# Side-chain edits to a nanobody against a DUF86 protein

A proline lodged within a helix, with several glutamines nearby, marks the site considered here on a bacterial DUF86 domain-containing protein. The binder is a nanobody (VHH), with residues numbered sequentially along each chain rather than by an antibody scheme. All structures and binding effects described here are computed, and none has been measured.

Target sequence: MSKHDYRVTLRQIEEYAGRAQEICAGKTLDELVGDWQATLALERALEILGEAVKRLPNDLRNRYTQVEWRAIAGMRDRLIHGYDSIKHEILWNAVHEQLPTLQVTIQQMLDDLESDDTR

Starting binder sequence: QVQLVETGGGLVQAGGSLRLSCATSGFTLSKATSGWYRQAPGKERELVASIYPNGIIYYADSVKGRFTISRDNAKNTISLEMNSLKPDDTAVYYCNILSAGRGVEENWGQGTQVTVSS

The two are predicted to dock like this:
């Protein structure tokens, strides 16, 4: 993956993290459980996010170990193998416990890449 | 050097309003997750509201519609406007910032007491 592709991938991760948060915005967990359309949209947004994380080089991810990269990248597999009763908790926890760390880290990664380019 | 200082707590009658403020230094708030937590005696600390770096806001069920969180990136302040206060809102309120540096850094203020009398 070229340096140009890193920036594109990082912005995609940022975008889909935001979309996942927008889907949950204004909802409680019980409201998400009762909203099958929001649940499907959230599942898809998190799957796309996980696929984008897989495209990042291991060298890059290993420099920011505060993010649980493998857990995010494996989101689709966790959702496929989970029972329906735990699926909403997996989605909810991803949005509210994992994405905030990811988002602040993505900002730092983009800043670090810009600093490297200012020669 | 990072700092978080909460102000605005106090005693208020049920139905009243308070505005909490958190003065911060050493953070870039547009790149952090900022929030308010509270802890009542004998209970676990609970998240009240958060603002994510992208500006999206989360509210706990118990405060939705009554509380408003806001962030002023230029003034480095985080605020919580609390309306229609109830005795159940009585707690110590803490400002919280999650930021990146050499790793994820979670930072807490010292807390400000909010007491709502019936």

The site is mostly helical. In the starting model, the binder's CDR1 reaches target Gln107 and Asp111, its CDR2 spans target Gln21, Glu22, His96, Pro100 and Gln103, and its CDR3 lies against the target's Gln66 and the helix from Pro100 to Gln108. Two framework residues meet the target between Gly26 and Glu31. Each variant is built on and compared with the reference, the best design up to that point, initially the starting binder.

## Leu98Phe

For Leu98Phe, the model expects binding to fall steeply. Leu98, in the binder's CDR3, rests against target Pro100, whereas the phenylalanine variant cannot be placed on the target with confidence. A rigid aromatic ring may be too bulky for the space that leucine fills.

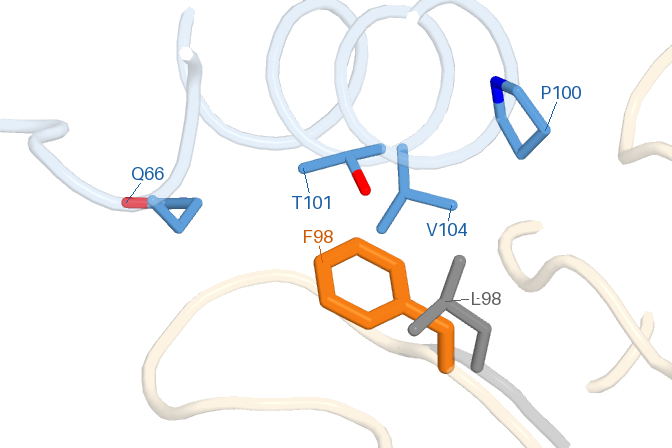
Leu98Phe near target Gln66, Pro100, Thr101 and Val104, with the old side chain gray, the new one orange and target residues blue. Throughout, dashed lines are the polar contacts of just the one model drawn; the text follows the consensus of the predictions, so the two can differ.

## Tyr58Phe

Were the binder to take on Tyr58Phe, the predicted result would be weaker binding. Tyr58 in CDR2 lies against target His96, and removing only its hydroxyl leaves the binding mode uncertain. That polar tip may matter, although it makes no identified hydrogen bond that would explain the loss.

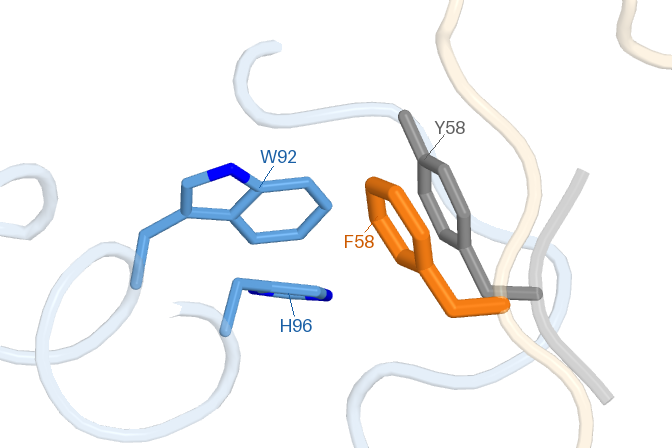
Tyr58Phe beside target Trp92 and His96.

## Val104Asn

The Val104Asn variant is predicted to be an impaired binder. The binder's Val104, in CDR3, sits against target Gln66 and Thr101, but asparagine yields no reliable complex. Although those neighbours are polar, they may be better served by compact nonpolar packing than by an amide that needs well-placed hydrogen-bond partners.

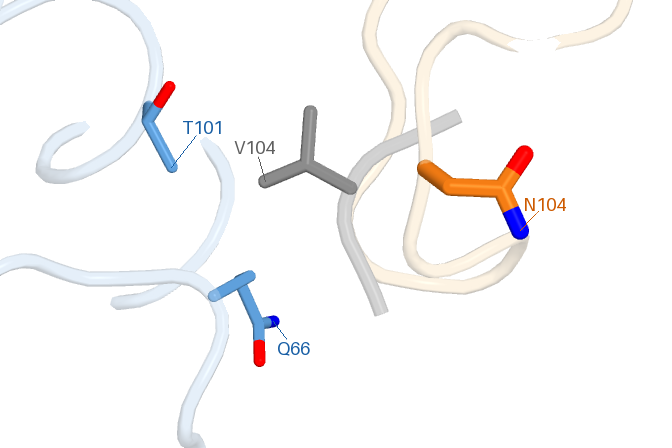
Binder edit Val104Asn beside target Gln66 and Thr101.

## Lys31Leu

Following Lys31Leu, the target is expected to be bound far less well than by the reference. Lys31 in CDR1 leans on target Gln107 and forms a salt bridge with target Asp111. Leucine cannot pair with a carboxylate, which plausibly explains why the variant finds no dependable pose.

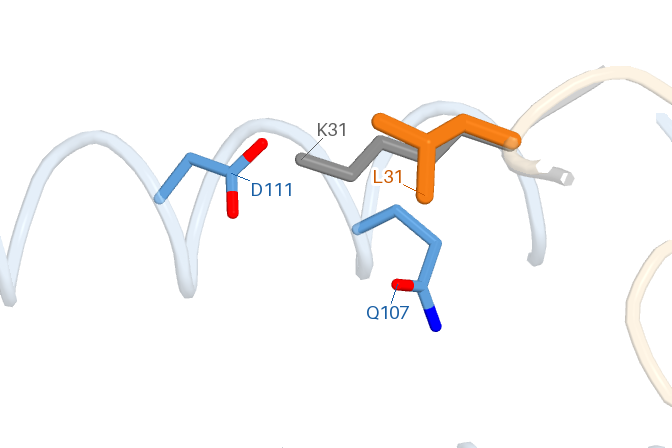
Lys31Leu overlaid on the earlier design's pose, with target Gln107 and Asp111.

## Lys31Val

In silico, Lys31Val should sharply lower affinity for the target. Valine is shorter still and equally unable to replace the salt bridge to target Asp111, and the placement of the binder is again uncertain. The two aliphatic substitutions together suggest that this position needs charge and reach.

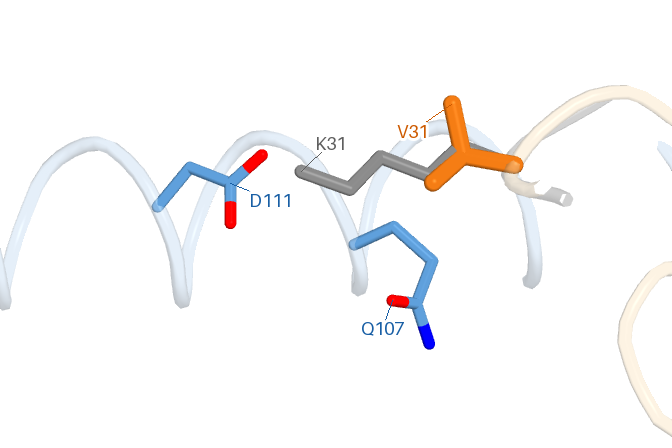
Lys31Val superposed on the earlier design's pose, with target Gln107 and Asp111.

## Glu106Arg

For Glu106Arg, the model expects binding to rise. Neither the glutamate nor the arginine at this CDR3 position touches the target consistently, so direct contacts do not explain the gain. The charge reversal might suit the acidic residues around the site or alter how the loop sits. The edit is carried forward into the reference.

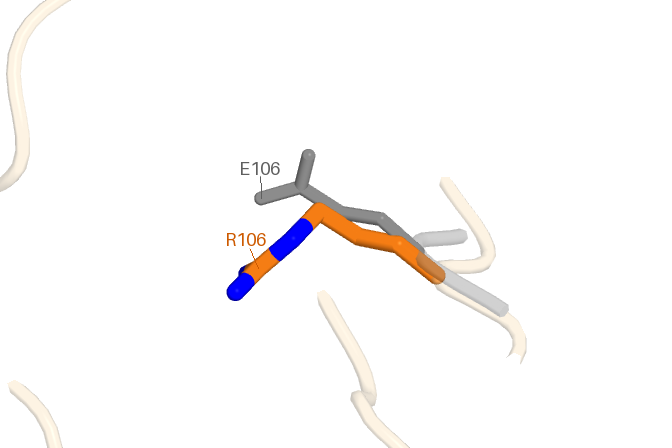
Glu106Arg, with no target residue near enough to be drawn.

## Lys31Arg

Were the binder to take on Lys31Arg, the computed result would be an improvement in binding. Arginine preserves the lysine's salt bridge with target Asp111 and adds a hydrogen bond to target Gln107. Its guanidinium group, with several donors, seems well suited to engaging both residues on neighbouring turns of the helix. The reference now carries Lys31Arg/Glu106Arg.

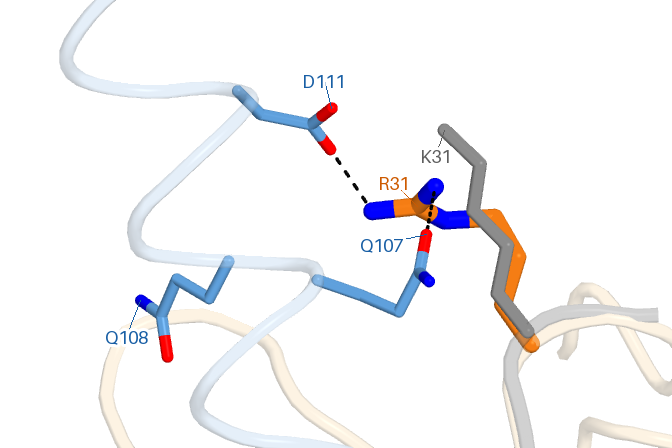
Lys31Arg with target Gln107, Gln108 and Asp111.

## Pro53Ile

The Pro53Ile variant is predicted to be an improved binder. Pro53 in CDR2 meets only target Gln103, while isoleucine also reaches target Val104 and Gln107. Elsewhere, binder Thr33 and Leu98 leave target Pro100, and target Gln108 gains a backbone hydrogen bond from binder Gly103 and packing from binder Val104.

Exchanging the constrained ring for a branched aliphatic side chain may let the binder settle better along the helix, though no single new contact can be credited. The reference becomes Lys31Arg/Pro53Ile/Glu106Arg.

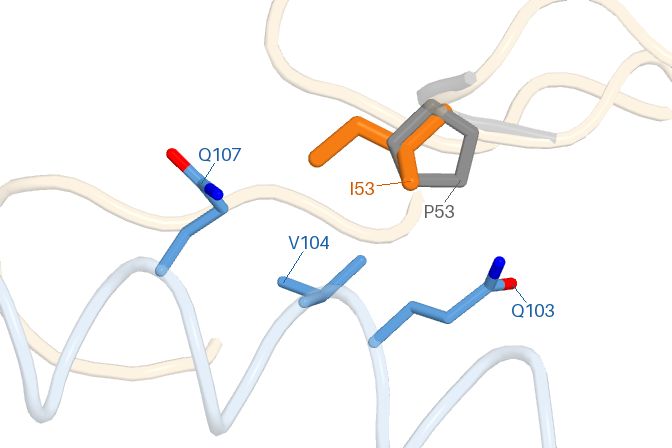
Pro53Ile against target Gln103, Val104 and Gln107.

## Asn54Leu

Following Asn54Leu, the target is expected to be bound less well than by the reference. Asn54 in CDR2 hydrogen-bonds to target Gln21, whereas leucine only grazes target Gly18 and Gln103. A polar interaction appears to be given up for very little packing.

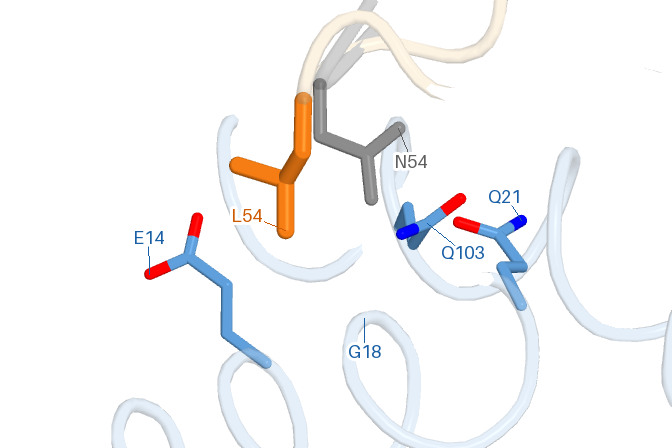
Asn54Leu among target Glu14, Gly18, Gln21 and Gln103.

## Leu98Arg

In silico, Leu98Arg should greatly lower affinity. In the present reference, binder Leu98 nestles against target Thr101 and Val104, and arginine leaves no trustworthy pose. A long, charged side chain is probably hard to accommodate in this largely nonpolar spot, which also disfavors the bulk of phenylalanine.

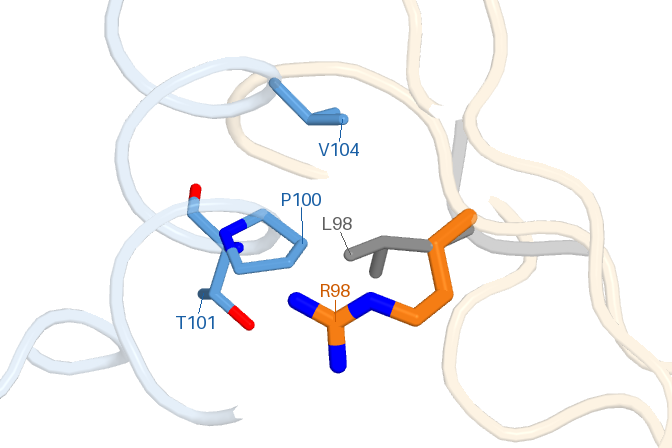
Leu98Arg overlaid on the earlier design's pose, with target Pro100, Thr101 and Val104.

## Tyr52Ser

For Tyr52Ser, the model expects binding to fall markedly. Tyr52 in CDR2 lies against target Gln21 and Pro100 and hydrogen-bonds to target His96. Serine makes only a hydrogen bond to Gln21, while binder Tyr58 picks up contact with target Trp92. These seem poor substitutes for a ring that covers the proline and links two target helices.

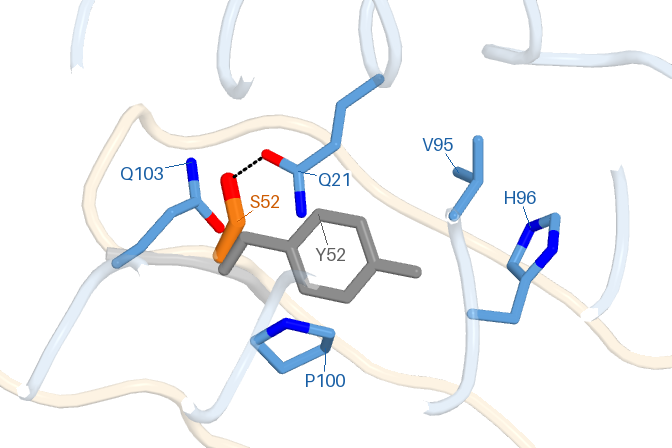
Tyr52Ser with target Gln21, Val95, His96, Pro100 and Gln103.

## Ala100Leu

Were the binder to take on Ala100Leu, a loss of binding would be expected. Both side chains at this CDR3 position touch target Gln108. With leucine, however, Gln108 loses its hydrogen bonds to the backbone of binder Gly101 and Gly103 and its packing with binder Val104, while binder Thr33 and Leu98 return to target Pro100. The extra bulk may push the loop into a less favorable fit.

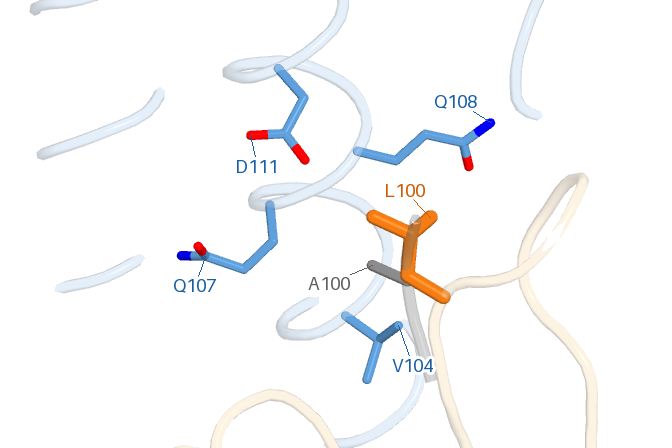
Ala100Leu near target Val104, Gln107, Gln108 and Asp111.

## Leu98Pro

The Leu98Pro variant is predicted to be a severely impaired binder. Leucine's packing against target Thr101 and Val104 dwindles to a glancing contact with Thr101, and binder Ala100, Gly101 and Gly103 all lose their hold on target Gln108. Proline probably both underfills the space and distorts the CDR3 backbone. With the two larger substitutions, this points to a close requirement for leucine's size and shape.

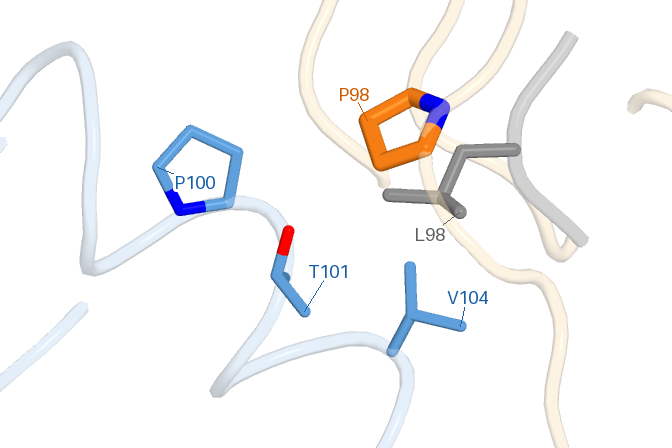
Leu98Pro beside target Pro100, Thr101 and Val104.

## Tyr58Gly

Following Tyr58Gly, the target is expected to be bound more weakly than by the reference. Glycine keeps no stable contact where tyrosine meets target His96, and binder Val104 parts from target Gln108. New framework contacts, from binder Asp61 to target Leu29 and from binder Lys64 to target Lys27 and Thr28, apparently do not compensate. Since phenylalanine also falls short, the whole phenolic side chain seems to be preferred.

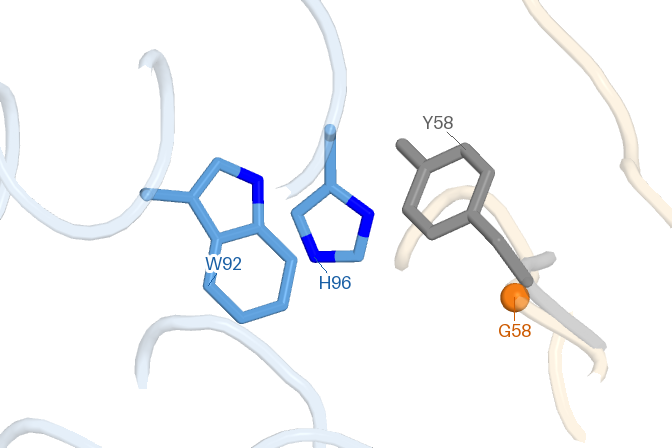
Tyr58Gly beside target Trp92 and His96.

## Ser99Thr

In silico, Ser99Thr should lower affinity. Either residue at this CDR3 position only brushes target Val104, but the surrounding contacts shift. Binder Leu98 moves from target Thr101 to Pro100, binder Val104 trades target Thr105 for Thr101, and binder Gly103 loses its backbone hydrogen bond to target Gln108. Binder Lys64 also gains contact with target Lys27. The added methyl group may therefore act indirectly, by changing the shape of the loop.

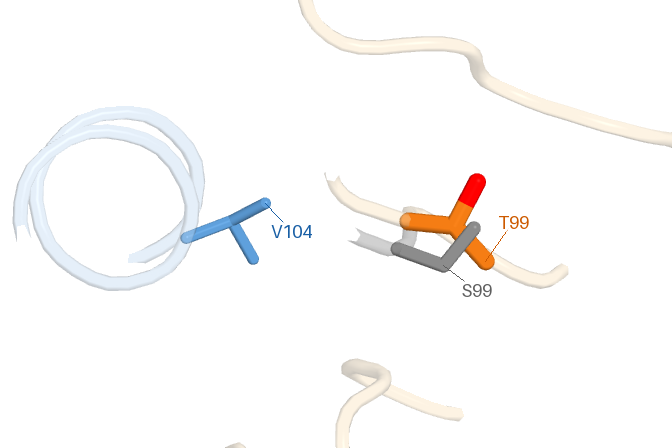
Ser99Thr near target Val104.

## Asn54Glu

For Asn54Glu, the model expects binding to drop substantially. The hydrogen bond to target Gln21 disappears, and glutamate makes only marginal contact with target Glu14 and Gly18, although binder Tyr58 gains packing on target Trp92. Repulsion from Glu14 could explain why this loss exceeds that with leucine, which forfeits the same hydrogen bond.

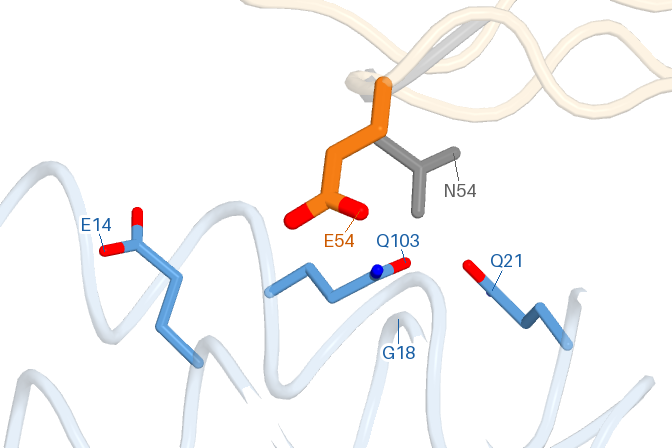
Asn54Glu among target Glu14, Gly18, Gln21 and Gln103.

## Ile53Val

Were the binder to take on Ile53Val, predicted binding would be essentially unchanged. Valine keeps the contact with target Gln103 but gives up isoleucine's contacts with target Val104 and Gln107. The earlier gain at this position may thus owe more to replacing proline with a β-branched residue than to isoleucine's longer reach. The reference retains Ile53.

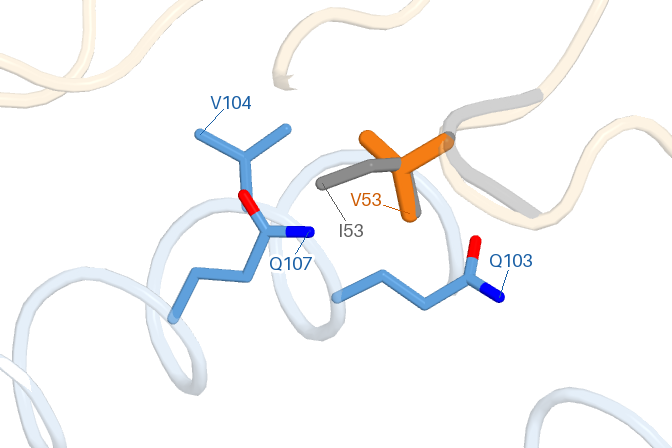
Ile53Val with target Gln103, Val104 and Gln107.

## Gly101Ala

The Gly101Ala variant is predicted to be a roughly equivalent binder. The backbone of Gly101 in CDR3 hydrogen-bonds to target Gln108, whereas alanine makes no lasting contact. Binder Gly103 also loses its bond to Gln108, binder Val104 leaves target Thr105 and Gln108, and binder Thr33 and Leu98 regain target Pro100.

The loop may have two comparable ways of sitting, so lost bonds to Gln108 are unlikely to account by themselves for the declines with Ala100Leu and Ser99Thr. The reference retains Gly101.

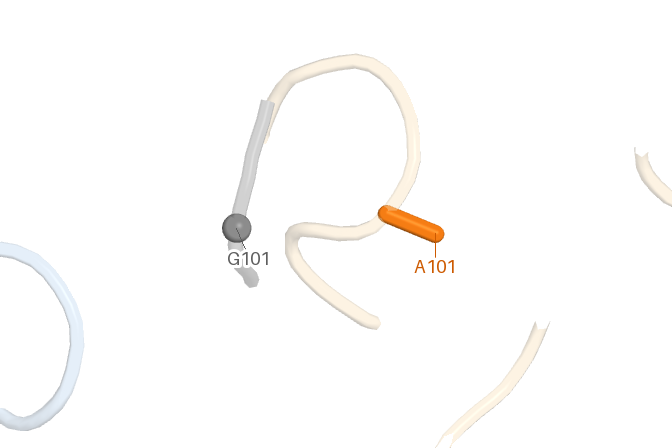
Gly101Ala with the old binder laid onto the new pose and no target residue close enough to be drawn.

## The resulting design and what the target favors

The best design overall is Lys31Arg/Pro53Ile/Glu106Arg. It is predicted to bind far better than the starting nanobody, and its interface is modelled with confidence.

Final binder sequence: QVQLVETGGGLVQAGGSLRLSCATSGFTLSRATSGWYRQAPGKERELVASIYINGIIYYADSVKGRFTISRDNAKNTISLEMNSLKPDDTAVYYCNILSAGRGVERNWGQGTQVTVSS

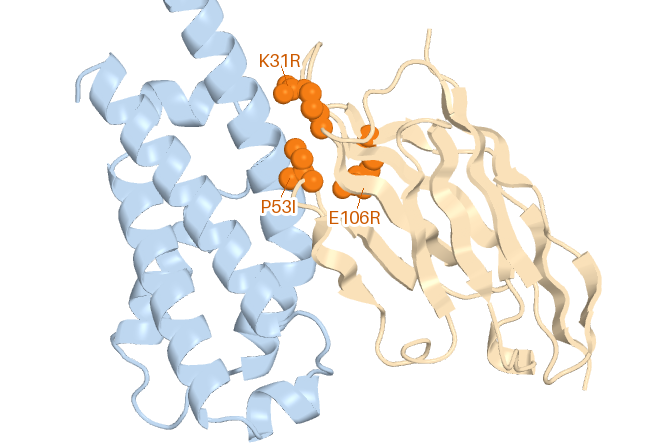
The whole final complex, with the target pale blue, the binder pale orange and the side chains that differ from the start as orange spheres.

The predictions favor a positive charge at binder position 31, preferably arginine, facing target Asp111 and Gln107. In CDR2 they favor tyrosine at 52 over target Pro100, tyrosine at 58 beside target His96, isoleucine or valine at 53 against target Gln103, and asparagine at 54 to pair with target Gln21. Binder Ile56, Asp61 and Lys64 also contact the target, but their importance is untested.

In CDR3, the preference is for leucine at 98 against target Thr101 and Val104, small residues at 99 and 100, and valine rather than asparagine at 104. Position 101 accepts glycine or alanine, and arginine outperforms glutamate at 106 without a steady contact. The changes most strongly disfavored by the predictions are an aliphatic residue at 31, loss of the ring at 52, an acid at 54 near target Glu14, and an aromatic ring, a charge or a proline in place of Leu98.